# Reading a nanobody interface on a YgiT-type zinc finger protein

The nanobody in this design covers a patch of a YgiT-type zinc finger protein from Paenibacillus. The patch spans several strands, one face of a helix and the loop residues near the amino terminus, and it mixes nonpolar side chains with charged ones.

Target sequence: MSVKACVMCGSTNLKKVDIDYPLESDSVKSLKIPATKCCHCGEEYINGREVKVIEQIVKTLNEQAVGA

Starting nanobody (VHH): QVQLQESGGGLVQAGGSLRLSCAASGRTSSIYLMGWFRQAPGKEREFVATIGWNGGATYYTDSVKGRFTISRDNAKNTVYLQMNSLKPDDTAVYYCAATLFPIEWYGDEDGYSYWGQGTQVTVSS

Computed backbone of the complex, before any changes:
């Protein structure tokens, strides 16, 4: 599902980018994920699928660190 | 981590009003959007309203515009949903939800990581 307009400013001038999302993990520092950038205000957005992916990766990394 | 606690649900006659509250605790400074979803029996959960935590921007589903108002009290880390002109179709379990992420669509429930237990709203005709 693609967004049509910036949530913050309403601009339709959007482009897809990859961002380096920092993780709270000693073993993996960041994750490259797809995002949507508003060219008018500069805000960067991710969709709910990316949220779920980030949360699952962090959960897995934390479980491995604690379980050791 | 964030904990959400809803209150204010109940039974009301059509045309009446209710005010829902959702108090957030924990790492509340990290919240990006906070708001409400609802689920009627036999239906999928749907977006109702959400408010930006720092910016104050409000978003509503079309069926509640003009009748529901979302607001926040930052000192209490609490979001309110004022529901006026209630209709039987508004009957549902209402869930408070919060996201820490800048999600591209405010109605995308997969983007909300924290959820309350739900509060029942029943509108009789």

Both chains are numbered sequentially, without an antibody numbering scheme. All structures and binding outcomes here are computational estimates, and none has been measured.

The binder's CDR3 supplies most of the starting contacts, including backbone hydrogen bonds to target I46. Binder Y59 in CDR2 rests on target V7, and binder R27 in CDR1 forms a salt bridge with target E24. Each trial makes replacements in the working design, the best so far, and is compared with it.

## Trial 1: F101V + P102R + I103V + G111L

All four replacements lie in CDR3. Binder F101 packs against target Y21, I46, V51, I54 and E55, and P102 makes a backbone hydrogen bond with target I46. Binder I103 and G111 only graze the target.

Predicted affinity falls sharply, and no reliable binding mode emerges. Removing the ring from a largely nonpolar patch is a plausible cause, but the replacements cannot be judged separately.

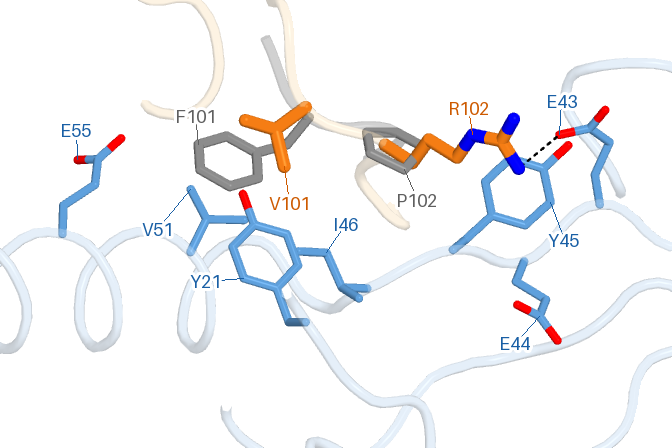
F101V and P102R near target Y21, E43, Y45 and I46, with old side chains gray, new ones orange and target residues blue. Only one of the repeated predictions is pictured each time, with dashes for its possible hydrogen bonds; the description keeps to bonds found in a majority of the models.

## Trial 2: Y59F + F101S + I103S + E104G

Binder Y59 hydrogen-bonds to the backbone of target V7. Binder E104 packs on target V3, Y45, I46 and N47 and hydrogen-bonds to T36 and the I46 backbone. The nonpolar F101 and I103 both become serine.

The variant badly underperforms in silico and cannot be placed with confidence. It probably gives up too much packing and hydrogen bonding at once.

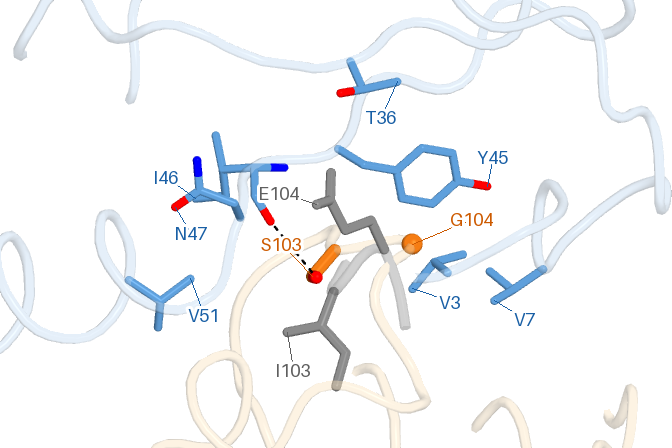
E104G and I103S beside target T36, Y45, I46 and N47.

## Trial 3: F101H + G111S

Binder F101 exchanges its ring for a smaller, polar one, and G111, which brushes target G48 and V51, gains a side chain.

Predicted binding is reduced. H101 hydrogen-bonds to target Y21 and E55 but loses the packing on I54, while S111 hydrogen-bonds to the target G48 backbone. Binder E104 also gains a salt bridge with target K16. The added polar contacts may not repay the lost nonpolar packing or the crowding at 111.

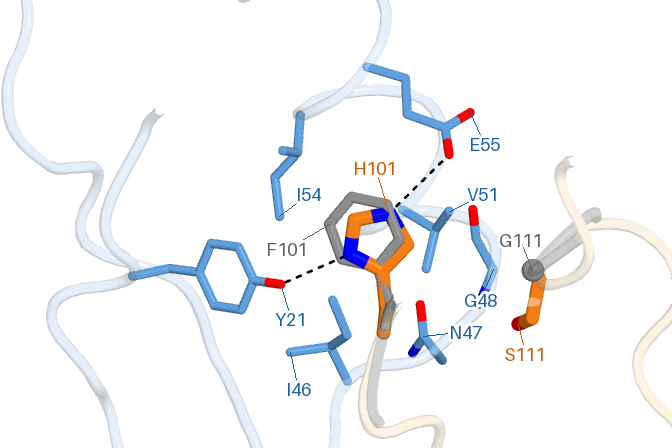
F101H and G111S with target Y21, G48, V51, I54 and E55.

## Trial 4: I103R + G111K

Binder I103 lightly touches target V7, Y45, I46 and V51, and G111 also lies near V51. Both become long, positively charged residues.

This pair is predicted to be strongly deleterious, leaving no dependable model of the complex. These mostly nonpolar surroundings probably accommodate such charges poorly.

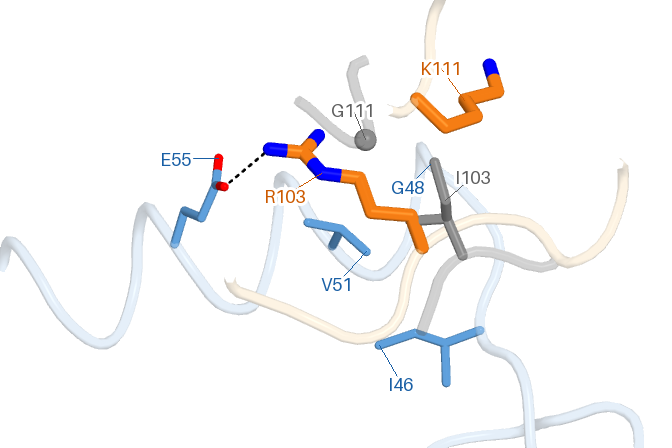
I103R and G111K near target I46, G48, V51 and E55.

## Trial 5: P102K

Binder P102 contributes only its backbone hydrogen bond with target I46.

With lysine here, predicted affinity increases. K102 keeps that bond, packs on target Y45 and forms a salt bridge with target E43. Lysine seems well suited because its hydrocarbon stem can lie against the ring while its charged tip reaches the acid. P102K joins the working design.

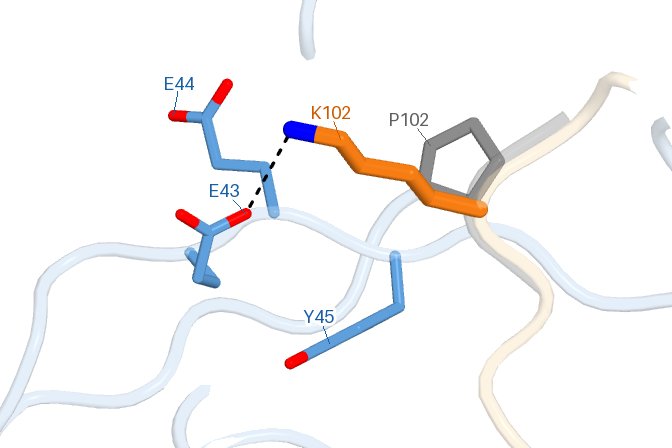
P102K beside target E43, E44 and Y45.

## Trial 6: E104D + G111V

In the working design, binder E104 forms a salt bridge with target K16 and a hydrogen bond with T36. It is shortened here, while G111, beside the target helix, becomes a branched residue.

Predicted affinity drops steeply, and the binder's placement becomes uncertain. Either shorter reach at 104 or added bulk at 111 could be responsible.

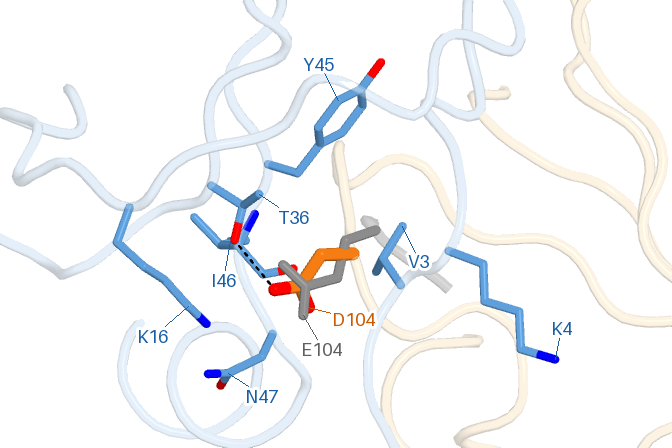
E104D among target K16, T36, Y45, I46 and N47.

## Trial 7: Y112N

Binder Y112, in CDR3, makes only glancing contact with target K52.

Predicted binding is greatly reduced, and no convincing complex forms. So faint a contact does not explain the loss. The tyrosine may instead support the shape of CDR3.

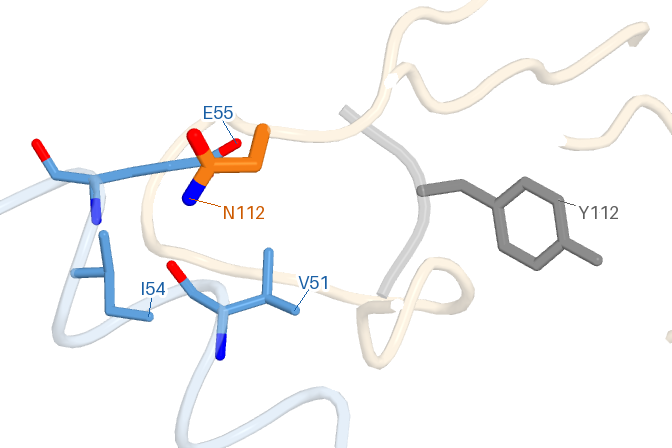
Y112N near target V51, I54 and E55, with the variant laid onto the earlier design's pose.

## Trial 8: G111Y

Binder G111, next to target G48 and V51, is now replaced on its own.

Tyrosine is predicted to be highly deleterious and yields no trustworthy binding mode. The loop may pass too close to the helix for a large side chain, or may need a backbone conformation that favors glycine. Either would fit the earlier variants, in which only the small serine retained a clear pose.

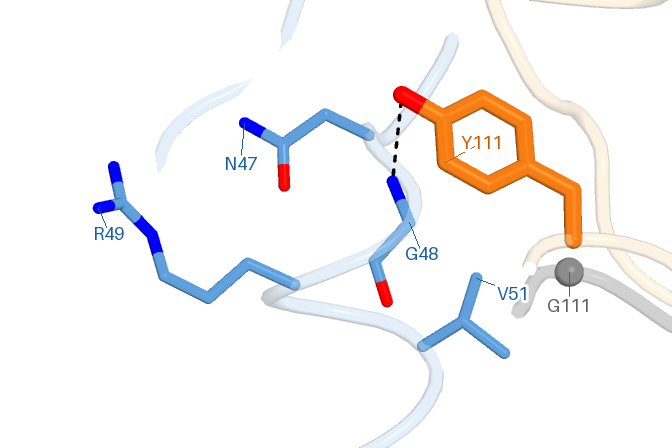
G111Y beside target N47, G48, R49 and V51.

## Trial 9: F101V + K102R

Binder F101 spans the patch from target Y21 to the helix, and K102 engages target E43 and Y45.

The variant underperforms in silico. R102 preserves the lysine's contacts, but V101 packs only on target I46, and binder Y59 loses its packing on target V7. Valine's small size is the likelier cause, although neither replacement is tested alone.

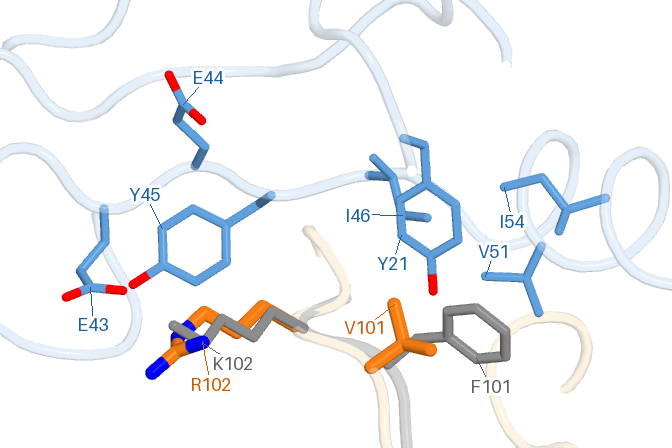
K102R and F101V with target Y21, E43, Y45, I46 and V51.

## Trial 10: Y59A + K102G + I103A + S113G

Each replacement trims a binder side chain: Y59 on target V7, K102 on E43 and Y45, I103 near I46, and S113, which hydrogen-bonds to target E55.

Predicted affinity decreases markedly, with no well-defined complex. Contacts are stripped from across the interface, and the new glycines may also loosen CDR3.

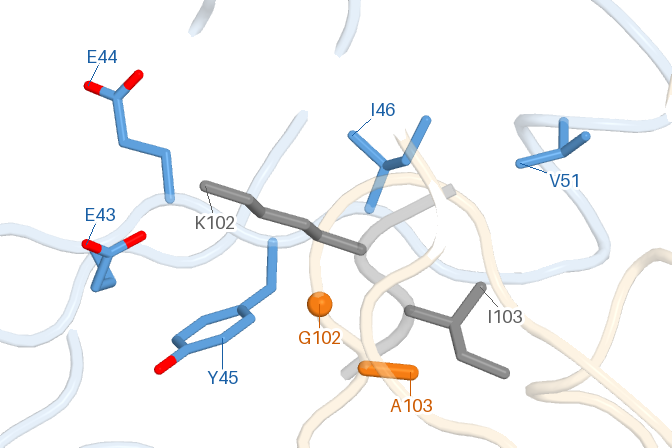
K102G and I103A near target E43, Y45, I46 and V51.

## Trial 11: W105H

Binder W105, in CDR3, packs on target M1 at the end of the chain.

Predicted binding is essentially unchanged. H105 makes no consistent target contact, which suggests that packing on M1 contributes little. The working design keeps W105.

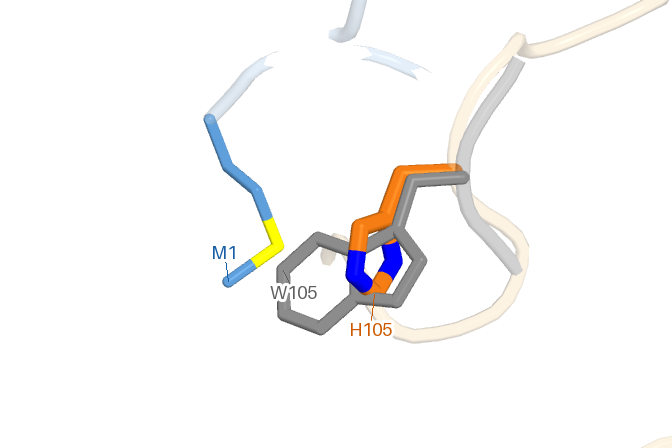
W105H beside target M1.

## Trial 12: K102P + E104D

Binder K102, the partner of target E43 and Y45, reverts to proline. E104, which reaches target K16 and T36, is shortened.

Predicted affinity falls. Both positions keep their backbone bonds to target I46, and D104 packs on the neighboring residues, but the links to E43, K16 and T36 disappear. Binder F101 also loses its packing on target E55. Given trial 5, removing the lysine probably accounts for at least part of the decline.

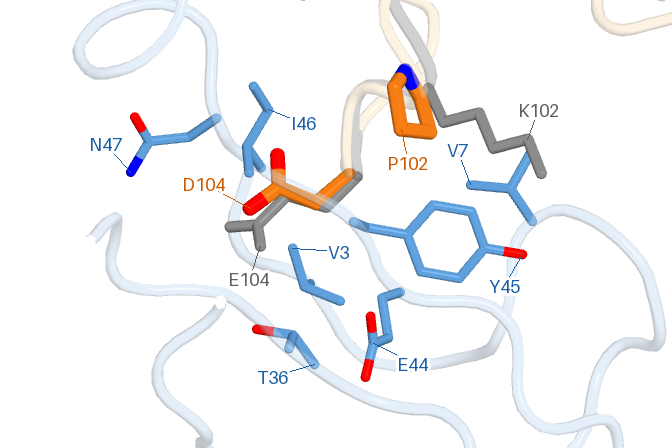
E104D and K102P near target T36, E44, Y45 and I46.

## Trial 13: G52L + F101Y

Binder G52, in CDR2, has no persistent target contact. Binder F101, on the patch around target I46 and V51, gains a hydroxyl.

The pair outperforms the working design in silico. L52 packs on target V7 and M8, Y101 retains all the phenylalanine's packing, and the salt bridge from binder R27 to target E24 reappears. Leucine's new nonpolar contact is a plausible source of the gain, though tyrosine may share the credit. Both replacements are carried forward.

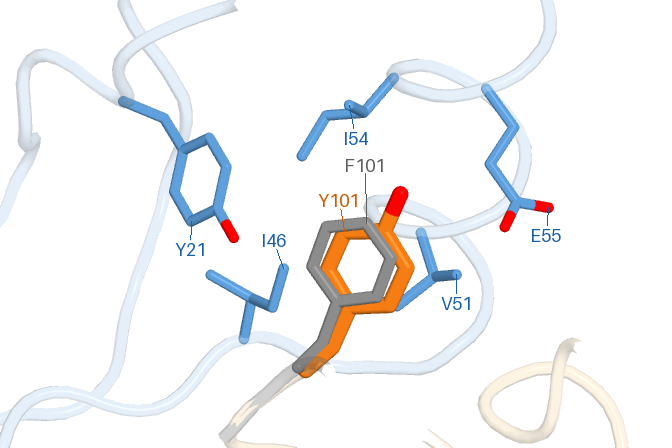
F101Y against target Y21, I46, V51, I54 and E55.

## Trial 14: G55Q + A57N + E104D + W105D

Binder G55 and A57 in CDR2 make no lasting target contact, and by now neither does W105. Binder E104 still reaches target K16 and T36.

Predicted binding is improved. Binder Q55 packs on target M8, and N57 hydrogen-bonds to the M8 backbone. D104 gives up target K16 and T36 but holds Y45, N47 and the I46 backbone, while D105 just skims target M1. Binder D108 loses its hydrogen bond to the target G48 backbone.

The wider CDR2 contact may outweigh these losses, but no replacement is isolated. All four enter the working design.

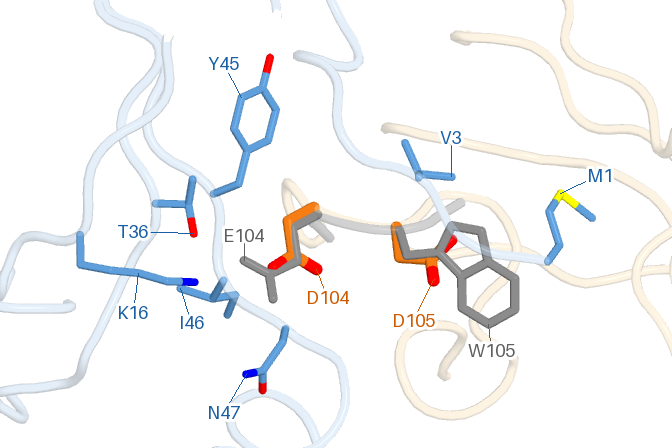
E104D and W105D with target M1, K16, T36, Y45 and N47.

## Trial 15: Y59F + D108K + D110P + G111L

Binder Y59 hydrogen-bonds to the target V7 backbone. In CDR3, D110 packs on target G48 and K52, while D108 and G111 brush target G48.

Predicted affinity falls heavily, and no credible binding mode remains. Bulk at 111 is again suspect, but the lost hydroxyl, the reversed charge and the rigid proline could each contribute.

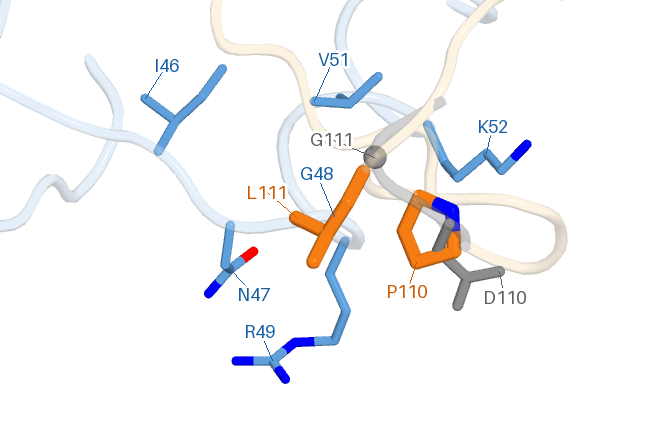
G111L and D110P near target G48, V51 and K52, with the variant laid onto the earlier design's pose.

## Trial 16: L52F

Binder L52 nestles against target V7 and M8.

Phenylalanine is predicted to be deleterious. It packs on V7 but no longer on M8, and the packing of binder Y59 on target V7 and binder K102 on target Y45 is lost. Binder D108 regains its bond to the target G48 backbone. The larger, rigid ring appears to shift the binder rather than fill the space better.

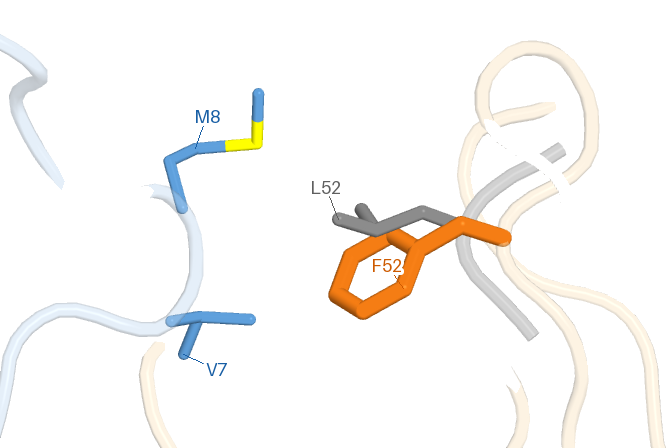
L52F beside target V7 and M8.

## Trial 17: Y32M + Y59L + D104R + S113Y

Binder Y32 in CDR1 grazes target V7 and Y45, and Y59 holds V7. Binder D104 packs on target Y45 and N47, and S113 hydrogen-bonds to target E55.

Predicted affinity decreases sharply. M32 and L59 make no stable contact, binder L52 leaves target V7, and the salt bridge from binder R27 to target E24 breaks. R104 hydrogen-bonds to the target V3 backbone and packs on T36 and Y45. Y113 packs on target E55, which now hydrogen-bonds to binder Y101. These new contacts apparently cannot offset the losses, particularly around V7.

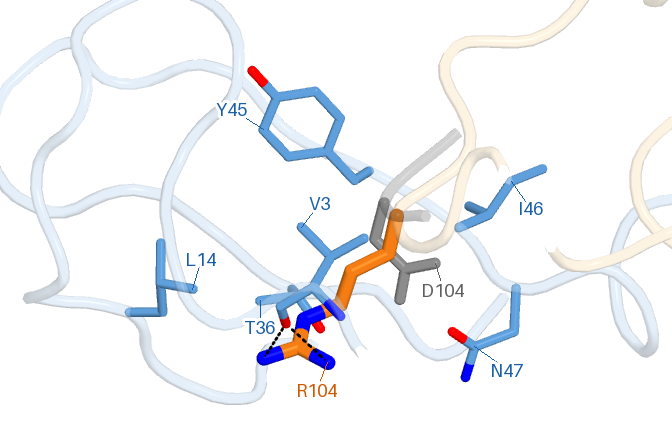
D104R among target V3, T36, Y45, I46 and N47.

## What this target wants from a binder

The best design is that of trial 14, carrying G52L + G55Q + A57N + F101Y + P102K + E104D + W105D. It far outperforms the starting nanobody in silico, although its modelled interface is only moderately confident.

Final sequence: QVQLQESGGGLVQAGGSLRLSCAASGRTSSIYLMGWFRQAPGKEREFVATILWNQGNTYYTDSVKGRFTISRDNAKNTVYLQMNSLKPDDTAVYYCAATLYKIDDYGDEDGYSYWGQGTQVTVSS

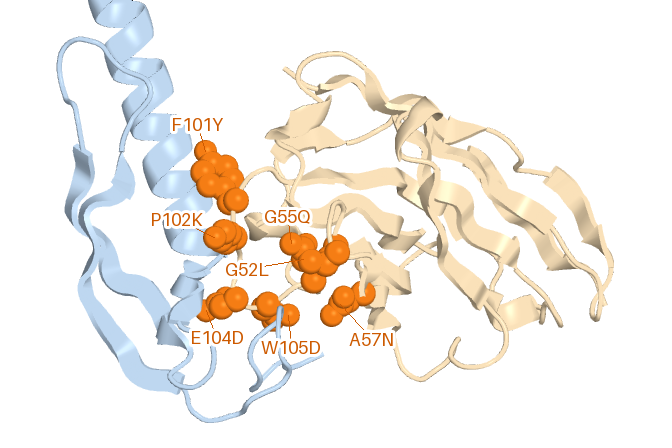
The whole final complex, with the target pale blue, the binder pale orange and side chains that differ from the start shown as orange spheres.

In CDR3, the predictions favor phenylalanine or tyrosine at binder position 101, covering target Y21, I46, V51, I54 and E55. Position 102 suits a long, positive side chain such as lysine, which reaches target E43 across Y45. The backbones of 102 and 104 hydrogen-bond to target I46, and either acidic residue can serve at 104. Position 105 appears tolerant.

In CDR2, they favor enclosing target V7 and M8, with leucine at binder 52, tyrosine at 59, and glutamine and asparagine at 55 and 57 as part of a combination. The best design also retains binder R27 on target E24, Y106 on V7, D110 on G48 and K52, and S113 on E55.

The predictions argue against a bulky side chain at binder 111, asparagine in place of Y112 and phenylalanine at 52. Shrinking the ring at 101 or replacing Y59 or I103 also looks unfavorable, although those changes were tested only in combination.